Q: The target is the HPt domain-containing protein from Cyanobacteriota, and the binder is a nanobody. Residues are numbered sequentially along each chain.

Target sequence: MITDPSIREQAYQYFLEEAPALLETVEAEIFSLQQDQELSQRKLTVNNLMRAVHTLKGGAANVGLETIKTIAHSFEDLLKALYSPDLEIDNSLQSLLFDSYECLRLPLTAEFSQTSIDDQGILEQANSVFVLL

Starting binder sequence: EVQLVESGGGLVQPGGSLRLSCAASGFTFSRIIVAWFRQAPGKEREFVAESFVPNVRLYGASVVGRFTMSRDDSKNTVYLQMNSLRAEDTAVYYCAARQRGLLPSGKYYWGQGTLVTVSS

Backbone model:
Amino acid sequence: MITDPSIREQAYQYFLEEAPALLETVEAEIFSLQQDQELSQRKLTVNNLMRAVHTLKGGAANVGLETIKTIAHSFEDLLKALYSPDLEIDNSLQSLLFDSYECLRLPLTAEFSQTSIDDQGILEQANSVFVLL
Amino acid sequence: EVQLVESGGGLVQPGGSLRLSCAASGFTFSRIIVAWFRQAPGKEREFVAESFVPNVRLYGASVVGRFTMSRDDSKNTVYLQMNSLRAEDTAVYYCAARQRGLLPSGKYYWGQGTLVTVSS
Repeated sequence: MITDPSIREQAYQYFLEEAPALLETVEAEIFSLQQDQELSQRKLTVNNLMRAVHTLKGGAANVGLETIKTIAHSFEDLLKALYSPDLEIDNSLQSLLFDSYECLRLPLTAEFSQTSIDDQGILEQANSVFVLL
Repeated sequence: EVQLVESGGGLVQPGGSLRLSCAASGFTFSRIIVAWFRQAPGKEREFVAESFVPNVRLYGASVVGRFTMSRDDSKNTVYLQMNSLRAEDTAVYYCAARQRGLLPSGKYYWGQGTLVTVSS
């Protein structure tokens, strides 16, 4: 975590500027997984997802957004499973991916709007989504 | 057929309360995200509140602490309880909904709106 308060505040503003595009990427790539894809295209899509979620996790960690970091970490673990060539991305897995996205989007939207969300509630919802892995 | 129908708008004095309803049909209600927006004359539409699942809600900064969303899944209905109303809460209130995985974030089906007037 960044320790200089002035530098941390600048990093927070930069994170708020970048995070919306990262969220858009995550959602768009999940929609791409709904389409039938060759294995090479699926790997590219999963790589894009991992990069975006990893960047969100790192940015959140740098500025002390622990709830977002925790959810992004669990989302990374889900995404790692998608590299398995034998895994079928069925309707249940697609729903799980979109629910994971929403668990990340909501607390980030609270930061964008400078309001608060119930951290315990969103963490409980995220845990219920990721436990089904 | 997707349909959203708002009700419960009206005239109320400052400091008063009002409850809006949004009846949703044509959705898988367990999969919807429901939001409230409002638009005052001459202003852009403003986010008011969103419900992801019954226990996870997000509120706009101008209404947090005064407005509360709730859901009744048996009636496919979402509510907005508005307390401590102020003149600046005067607007047409819109219910909006999307089903997760079918529409991207920011793309909603919209109701026709219900007018709330806060005036002495």

Every structure and outcome here is a computed one, taken from a structure prediction model's view of the interface, with no laboratory confirmation.

In round 1 the mutation is P104L. P104 sits in the binder's CDR3 and rests against target F31. Could P104L weaken the interaction with the target?

A: Yes, it likely weakens it, and by a large margin, so the template stays as it was. The variant's predicted placement is too uncertain to read new contacts from. Leucine is greasy too, so lost oiliness is a poor explanation; perhaps its longer side chain fits badly beside F31.

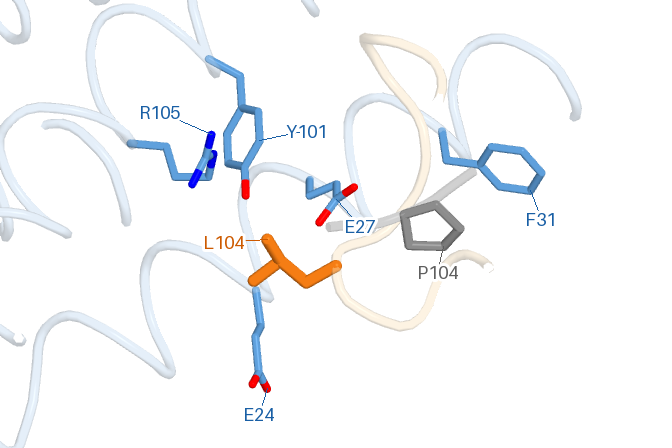
P104L in close-up, with the old side chain gray, the new one orange and target residues E24, E27, F31, Y101 and R105 blue. Only one of the repeated predictions is pictured each time, with dashes for its possible hydrogen bonds; some don't hold up in repeat predictions, and the text doesn't count them.

Q: Round 2 tries R98G, also in CDR3. R98 forms a salt bridge with target E102, though it also lies near target R105, a like charge. What happens to binding of the target when the binder carries R98G?

A: Binding probably deteriorates, and severely; the template is unchanged. Again there is no trustworthy placement for the new residue. Glycine has no side chain and no charge, so the likely cost is the attraction to E102, which seems to outweigh any relief from R105.

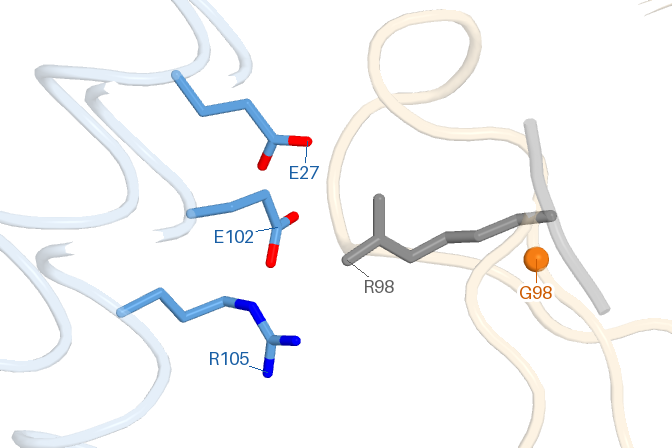
R98G in close-up, with target residues E27, E102 and R105.

Q: Round 3 moves to CDR2 with Y59W. The backbone of Y59 hydrogen-bonds to target T115. Where does the Y59W variant stand relative to the template in terms of binding the target?

A: Ahead of it, by prediction, so Y59W is carried forward. W59 now shares a backbone-to-backbone hydrogen bond with target S116. Elsewhere, binder R31 gains packing on S95, V56 reaches Q125, and the backbone of G101 bonds to Q34, while F52 loses C103. Since residue 59 bonds through its backbone, the contacts don't show what the larger ring itself contributes.

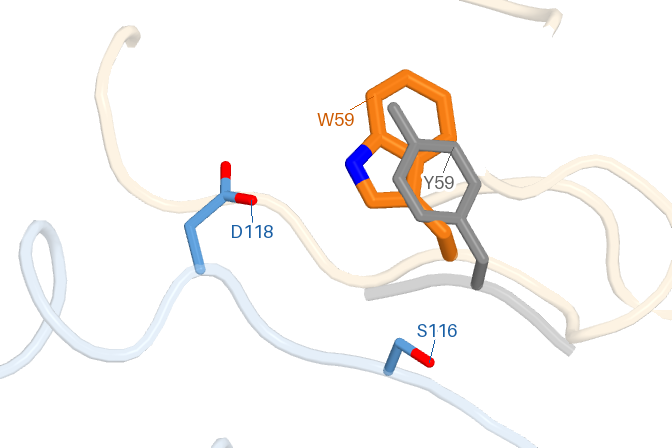
Y59W in close-up, with target residues S116 and D118.

Q: Round 4 is F52M, in CDR2. F52 lies against target D99, E102 and L106. Would you keep the F52M variant or drop it?

A: Drop it; binding is predicted to suffer badly, and the template with W59 stands. M52 still covers E102 and L106 but no longer D99, and the G101 bond to Q34 disappears. A plausible reason is that methionine, though greasy, lacks the broad aromatic face of phenylalanine.

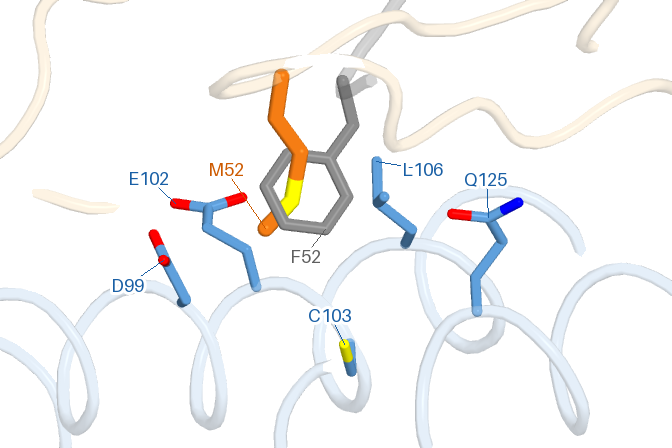
F52M in close-up, with target residues D99, E102, C103, L106 and Q125.

Q: Round 5 combines three CDR2 mutations, N55R + R57A + W59Y, the last restoring the original tyrosine. N55 only grazes target G121, E124 and Q125; R57 has slight contact with S116, I117 and D118; W59 holds its backbone bond to S116. Could this combination weaken the interaction with the target?

A: Unlikely; it should strengthen it, and all three mutations join the template. R55 packs on target E124 and forms a salt bridge with it, A57 stays at the margin, and Y59 keeps the backbone bond to S116. F52 regains C103, V56 trades Q125 for I117, and V64 reaches S116. The new pairing of opposite charges at E124 may help, but the three mutations' shares can't be separated.

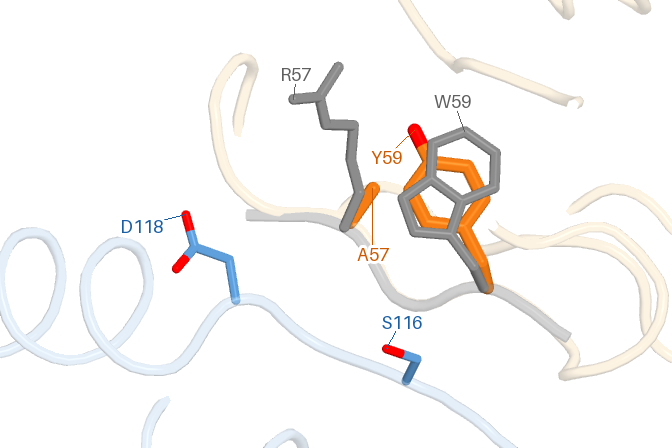
W59Y and R57A in close-up, with target residues S116 and D118.

Q: Round 6 is R100L, in CDR3. R100 forms a salt bridge with target D99 and packs on E102. What happens to binding of the target when the binder carries R100L?

A: Binding probably deteriorates, by a wide margin, and the template is retained. L100 packs on F98 and E102, but it has no charge to offer D99, which is the likely loss. F52 also comes away from C103 and Q125, and A61 gives up a backbone bond with Q114.

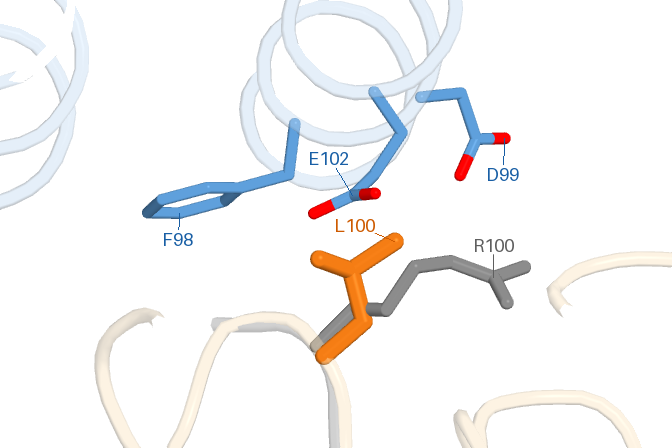
R100L in close-up, with target residues F98, D99 and E102.

Q: Round 7 is R55N + P104L + S105R. R55 pairs with target E124, P104 rests on F31, and S105 bonds to E27 through its backbone and to E27 and Y101 through its side chain. Where does this variant stand relative to the template in terms of binding the target?

A: Far behind it, by prediction; nothing is carried forward. N55 and L104 hold no steady contact. The binder's new R105 forms a salt bridge with target E24, and L102 makes a backbone bond to E27, but R31 loses both S95 and D99 and R100 loses its packing on E102. One new charge pair seems not to repay those losses, though the blame can't be divided among the three.

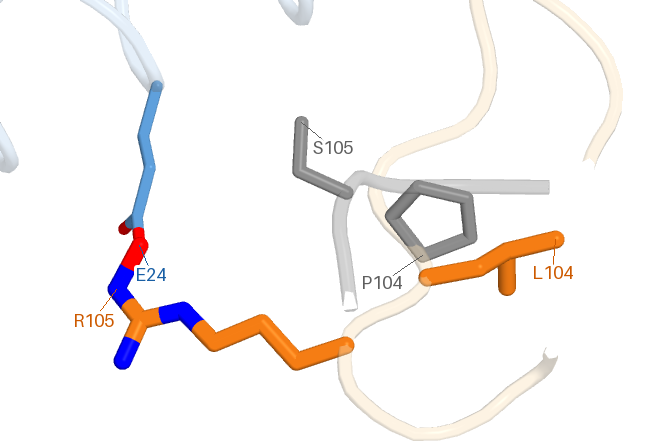
S105R and P104L in close-up, with the old binder laid onto the new pose and target residue E24 shown.

Q: Round 8 returns to CDR3 position 104 with P104R, replacing the proline that rests on target F31. Would you keep the P104R variant or drop it?

A: Drop it; predicted binding suffers heavily, and the template keeps its proline. R104 manages only a slight touch on target E27. R31 loses S95, R100 loses its packing on E102, and S105 loses its bond to Y101. A long, charged side chain is probably a poor substitute for a compact, greasy one beside F31.

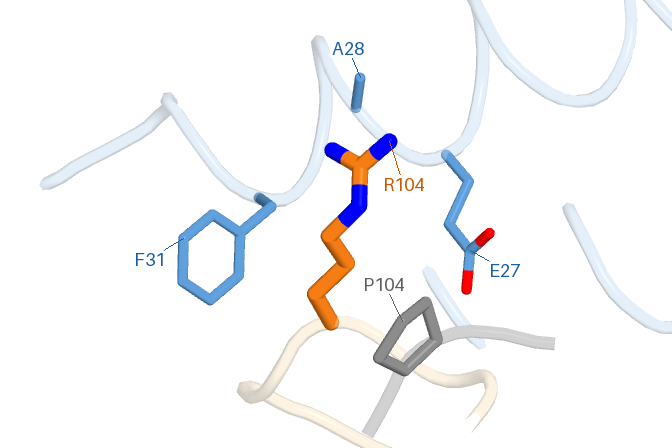
P104R in close-up, with target residues E27, A28 and F31.

Q: Round 9 is L58W + R100P + L102P. In CDR2, L58 packs on target L106, T109, A110 and T115. In CDR3, R100 pairs with D99 and packs on E102, while L102 only brushes F31. Could this combination weaken the interaction with the target?

A: Yes, it likely weakens it greatly, so the template remains. The model settles on no reliable placement, leaving no new contacts to interpret. Losing the R100 charge opposite D99 is one likely contributor, but tryptophan's bulk and the two prolines can't be judged separately.

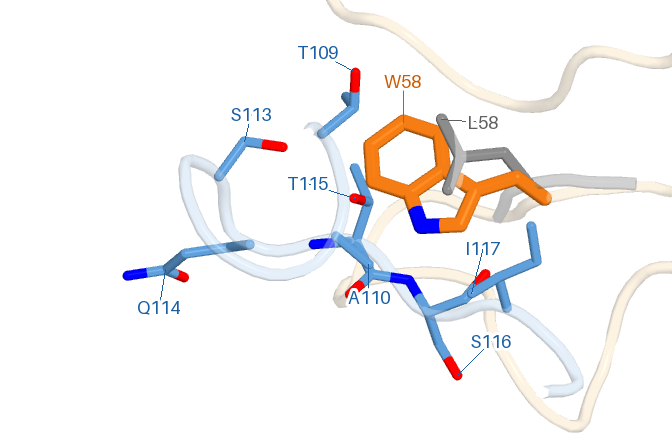
L58W in close-up, laid onto the earlier design's pose, with target residues T109, A110, S113, Q114, T115, S116 and I117.

Q: Round 10 is R98F, in CDR3, where R98 has its salt bridge with target E102 and lies near the like-charged R105. What happens to binding of the target when the binder carries R98F?

A: Binding probably deteriorates, again by a large amount, and the template doesn't change. F98 finds no steady partner on the target. R100 picks up a salt bridge and packing with E27 and packing on target F98, but R31 loses S95, F47 loses T115 and F52 loses C103. An uncharged ring can't replace the attraction to E102, which is the likeliest cost.

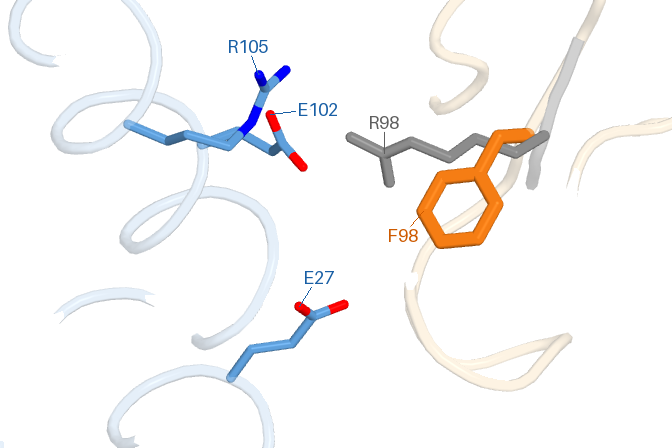
R98F in close-up, with target residues E27, E102 and R105.

Q: Round 11 is L58I, in CDR2, a swap between side chains of equal size and similar greasiness. L58 packs on target L106, T109, A110 and T115. Where does the L58I variant stand relative to the template in terms of binding the target?

A: Far behind it, by prediction, so L58 stays. I58 keeps L106, T109 and A110 but exchanges T115 for I117. R31 loses S95, F52 loses L106, and Y59 loses its backbone bond with S116. The different branching may disturb a close fit, but the contacts only partly explain so large a drop.

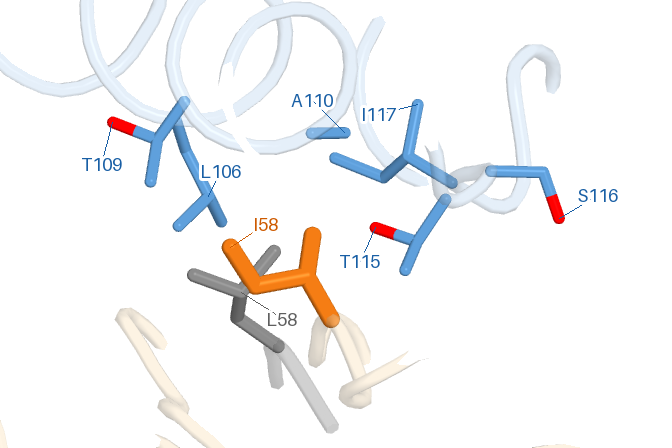
L58I in close-up, with target residues L106, T109, A110, T115, S116 and I117.

Q: Round 12 is R31Y + I33Y + V56L. In CDR1, R31 packs on target S95 and pairs with D99, and I33 packs on E102. In CDR2, V56 packs on I117 and I122. Would you keep this variant or drop it?

A: Drop it; binding is predicted to suffer, and the template stands. The binder shifts its pose. Y31 packs on F98, Y33 bonds to E27 and Y101 and packs on E27 and R105, and L56 covers E102, L106, Q125 and V129. Meanwhile F52 exchanges C103 and L106 for F98 and Y101. Losing the R31 charge opposite D99 may matter, but no single mutation can be blamed.

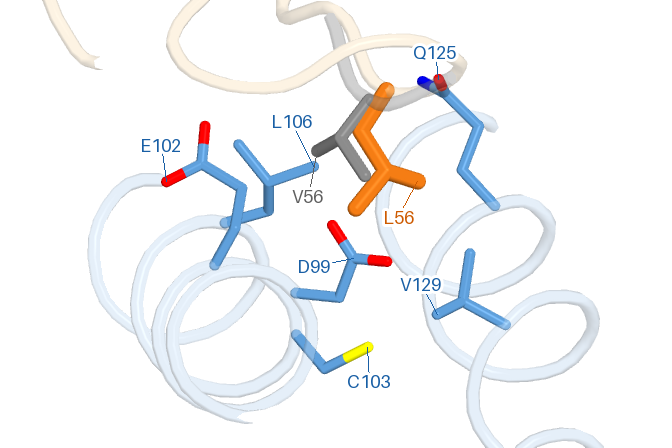
V56L in close-up, with the old binder laid onto the new pose and target residues D99, E102, C103, L106, Q125 and V129 shown.

Q: Round 13 is G101Y, in CDR3. G101 sits lightly against target F31, Q34 and F98. Could G101Y weaken the interaction with the target?

A: Yes, it likely weakens it, and strongly; the template keeps its glycine. Y101 does pack on target S95 and F98, and L103 gains E27. But R31 loses both S95 and D99, and I33 loses E102. The large ring probably crowds a spot that suits a residue with no side chain.

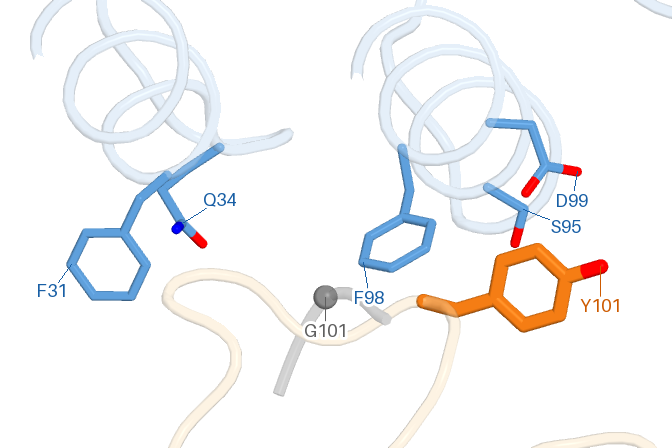
G101Y in close-up, with target residues F31, Q34, S95, F98 and D99.

Q: Round 14 is R31L + L102F + S105L. R31, in CDR1, packs on target S95 and pairs with D99. In CDR3, L102 brushes F31, and S105 bonds to E27 and Y101. What happens to binding of the target when the binder carries all three?

A: Binding probably deteriorates markedly, and the template is kept. The predicted placement is too unsure to give new contacts. Leucine can supply neither the charge of R31 nor the polar side chain of S105, a likely handicap, but the three effects remain entangled.

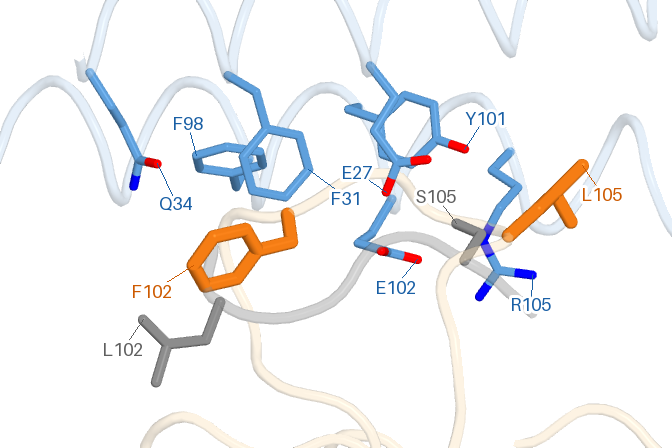
S105L and L102F in close-up, laid onto the earlier design's pose, with target residues E27, F31, Q34, F98, Y101, E102 and R105.

Q: Round 15 is A57V, in CDR2. A57 has only marginal contact with target S116 and I117. Where does the A57V variant stand relative to the template in terms of binding the target?

A: Ahead of it, by prediction, so V57 enters the template. V57 itself touches the same two residues just as lightly. Around it, R55 gives up its salt bridge with E124 for a hydrogen bond to Q125, and V56 packs on Q125 again. The gain may come through these neighbours, but the contacts don't settle why.

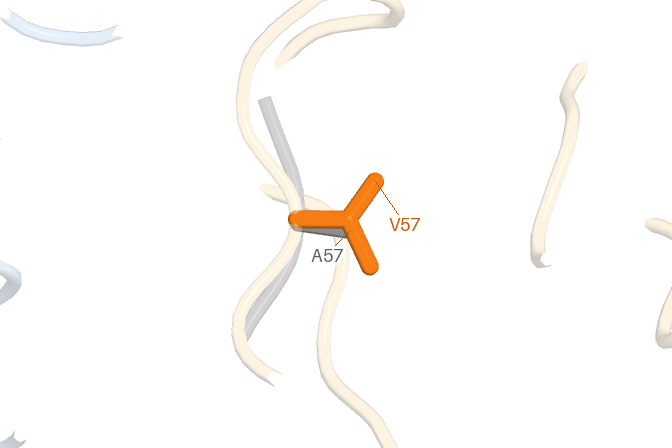
A57V in close-up, with no target residue near enough to be drawn.

Q: Round 16 is R55L + G101D + L102G. R55, in CDR2, packs on target E124 and bonds to Q125 and S128. In CDR3, the backbone of G101 bonds to Q34, and L102 brushes F31. Would you keep this variant or drop it?

A: Drop it; predicted binding suffers greatly, and the template with V57 stands. L55 only skims G121 and E124, D101 packs on F98, and G102 still brushes F31. S105 gains packing on target R105. Leucine can't make the hydrogen bonds R55 made, a probable cost, though the CDR3 mutations may matter as much.

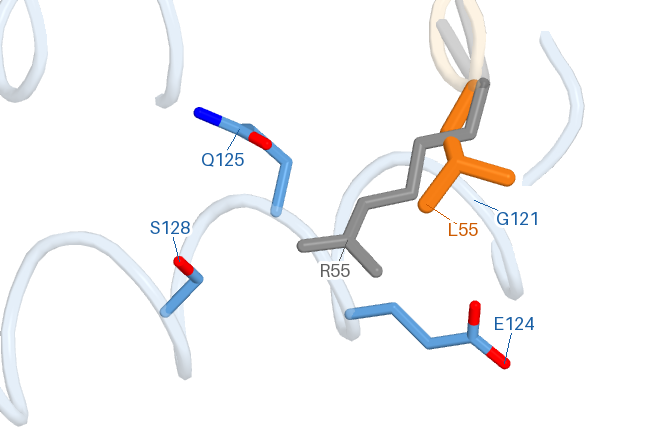
R55L in close-up, with target residues G121, E124, Q125 and S128.

Q: Which design is best overall, and how does it compare with the start?

A: The round 15 design, predicted to be far ahead of the start. It differs at two CDR2 positions, N55R and R57V, with Y59 back to its original tyrosine.

Best binder sequence: EVQLVESGGGLVQPGGSLRLSCAASGFTFSRIIVAWFRQAPGKEREFVAESFVPRVVLYGASVVGRFTMSRDDSKNTVYLQMNSLRAEDTAVYYCAARQRGLLPSGKYYWGQGTLVTVSS

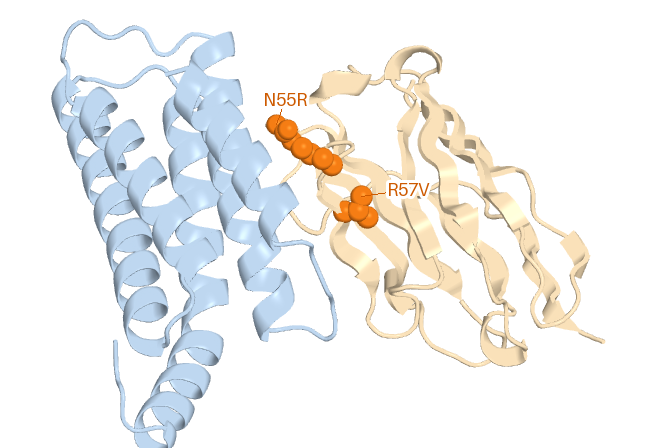
The whole complex, with the target pale blue, the binder pale orange and the side chains that differ from the start as orange spheres.

Q: What does this target want from a binder?

A: The predictions favor positive charge facing its acidic patch. R98 opposite E102 and R100 opposite D99 each fare badly when replaced alone by an uncharged residue. R31 also pairs with D99, but it changed only in company, so its own weight is less certain. E50 answers target R105 and was never tested.

Between these charges, the predictions favor a close greasy fit: aromatic F52 over E102 and L106, and leucine at 58 against L106, T109 and A110. Even methionine at 52 or isoleucine at 58 costs a lot. At the CDR3 end, they favor compact P104 beside F31 and bare G101 near Q34; avoid bulk at either. S105, bonded to E27 and Y101, looks worth keeping, though it was replaced only alongside other residues.

The edge of CDR2 is more forgiving. Position 59 accepts tyrosine or tryptophan, and valine is favored over alanine at 57. Arginine at 55 suits the polar stretch of E124, Q125 and S128, but that rests on combined mutations and remains tentative.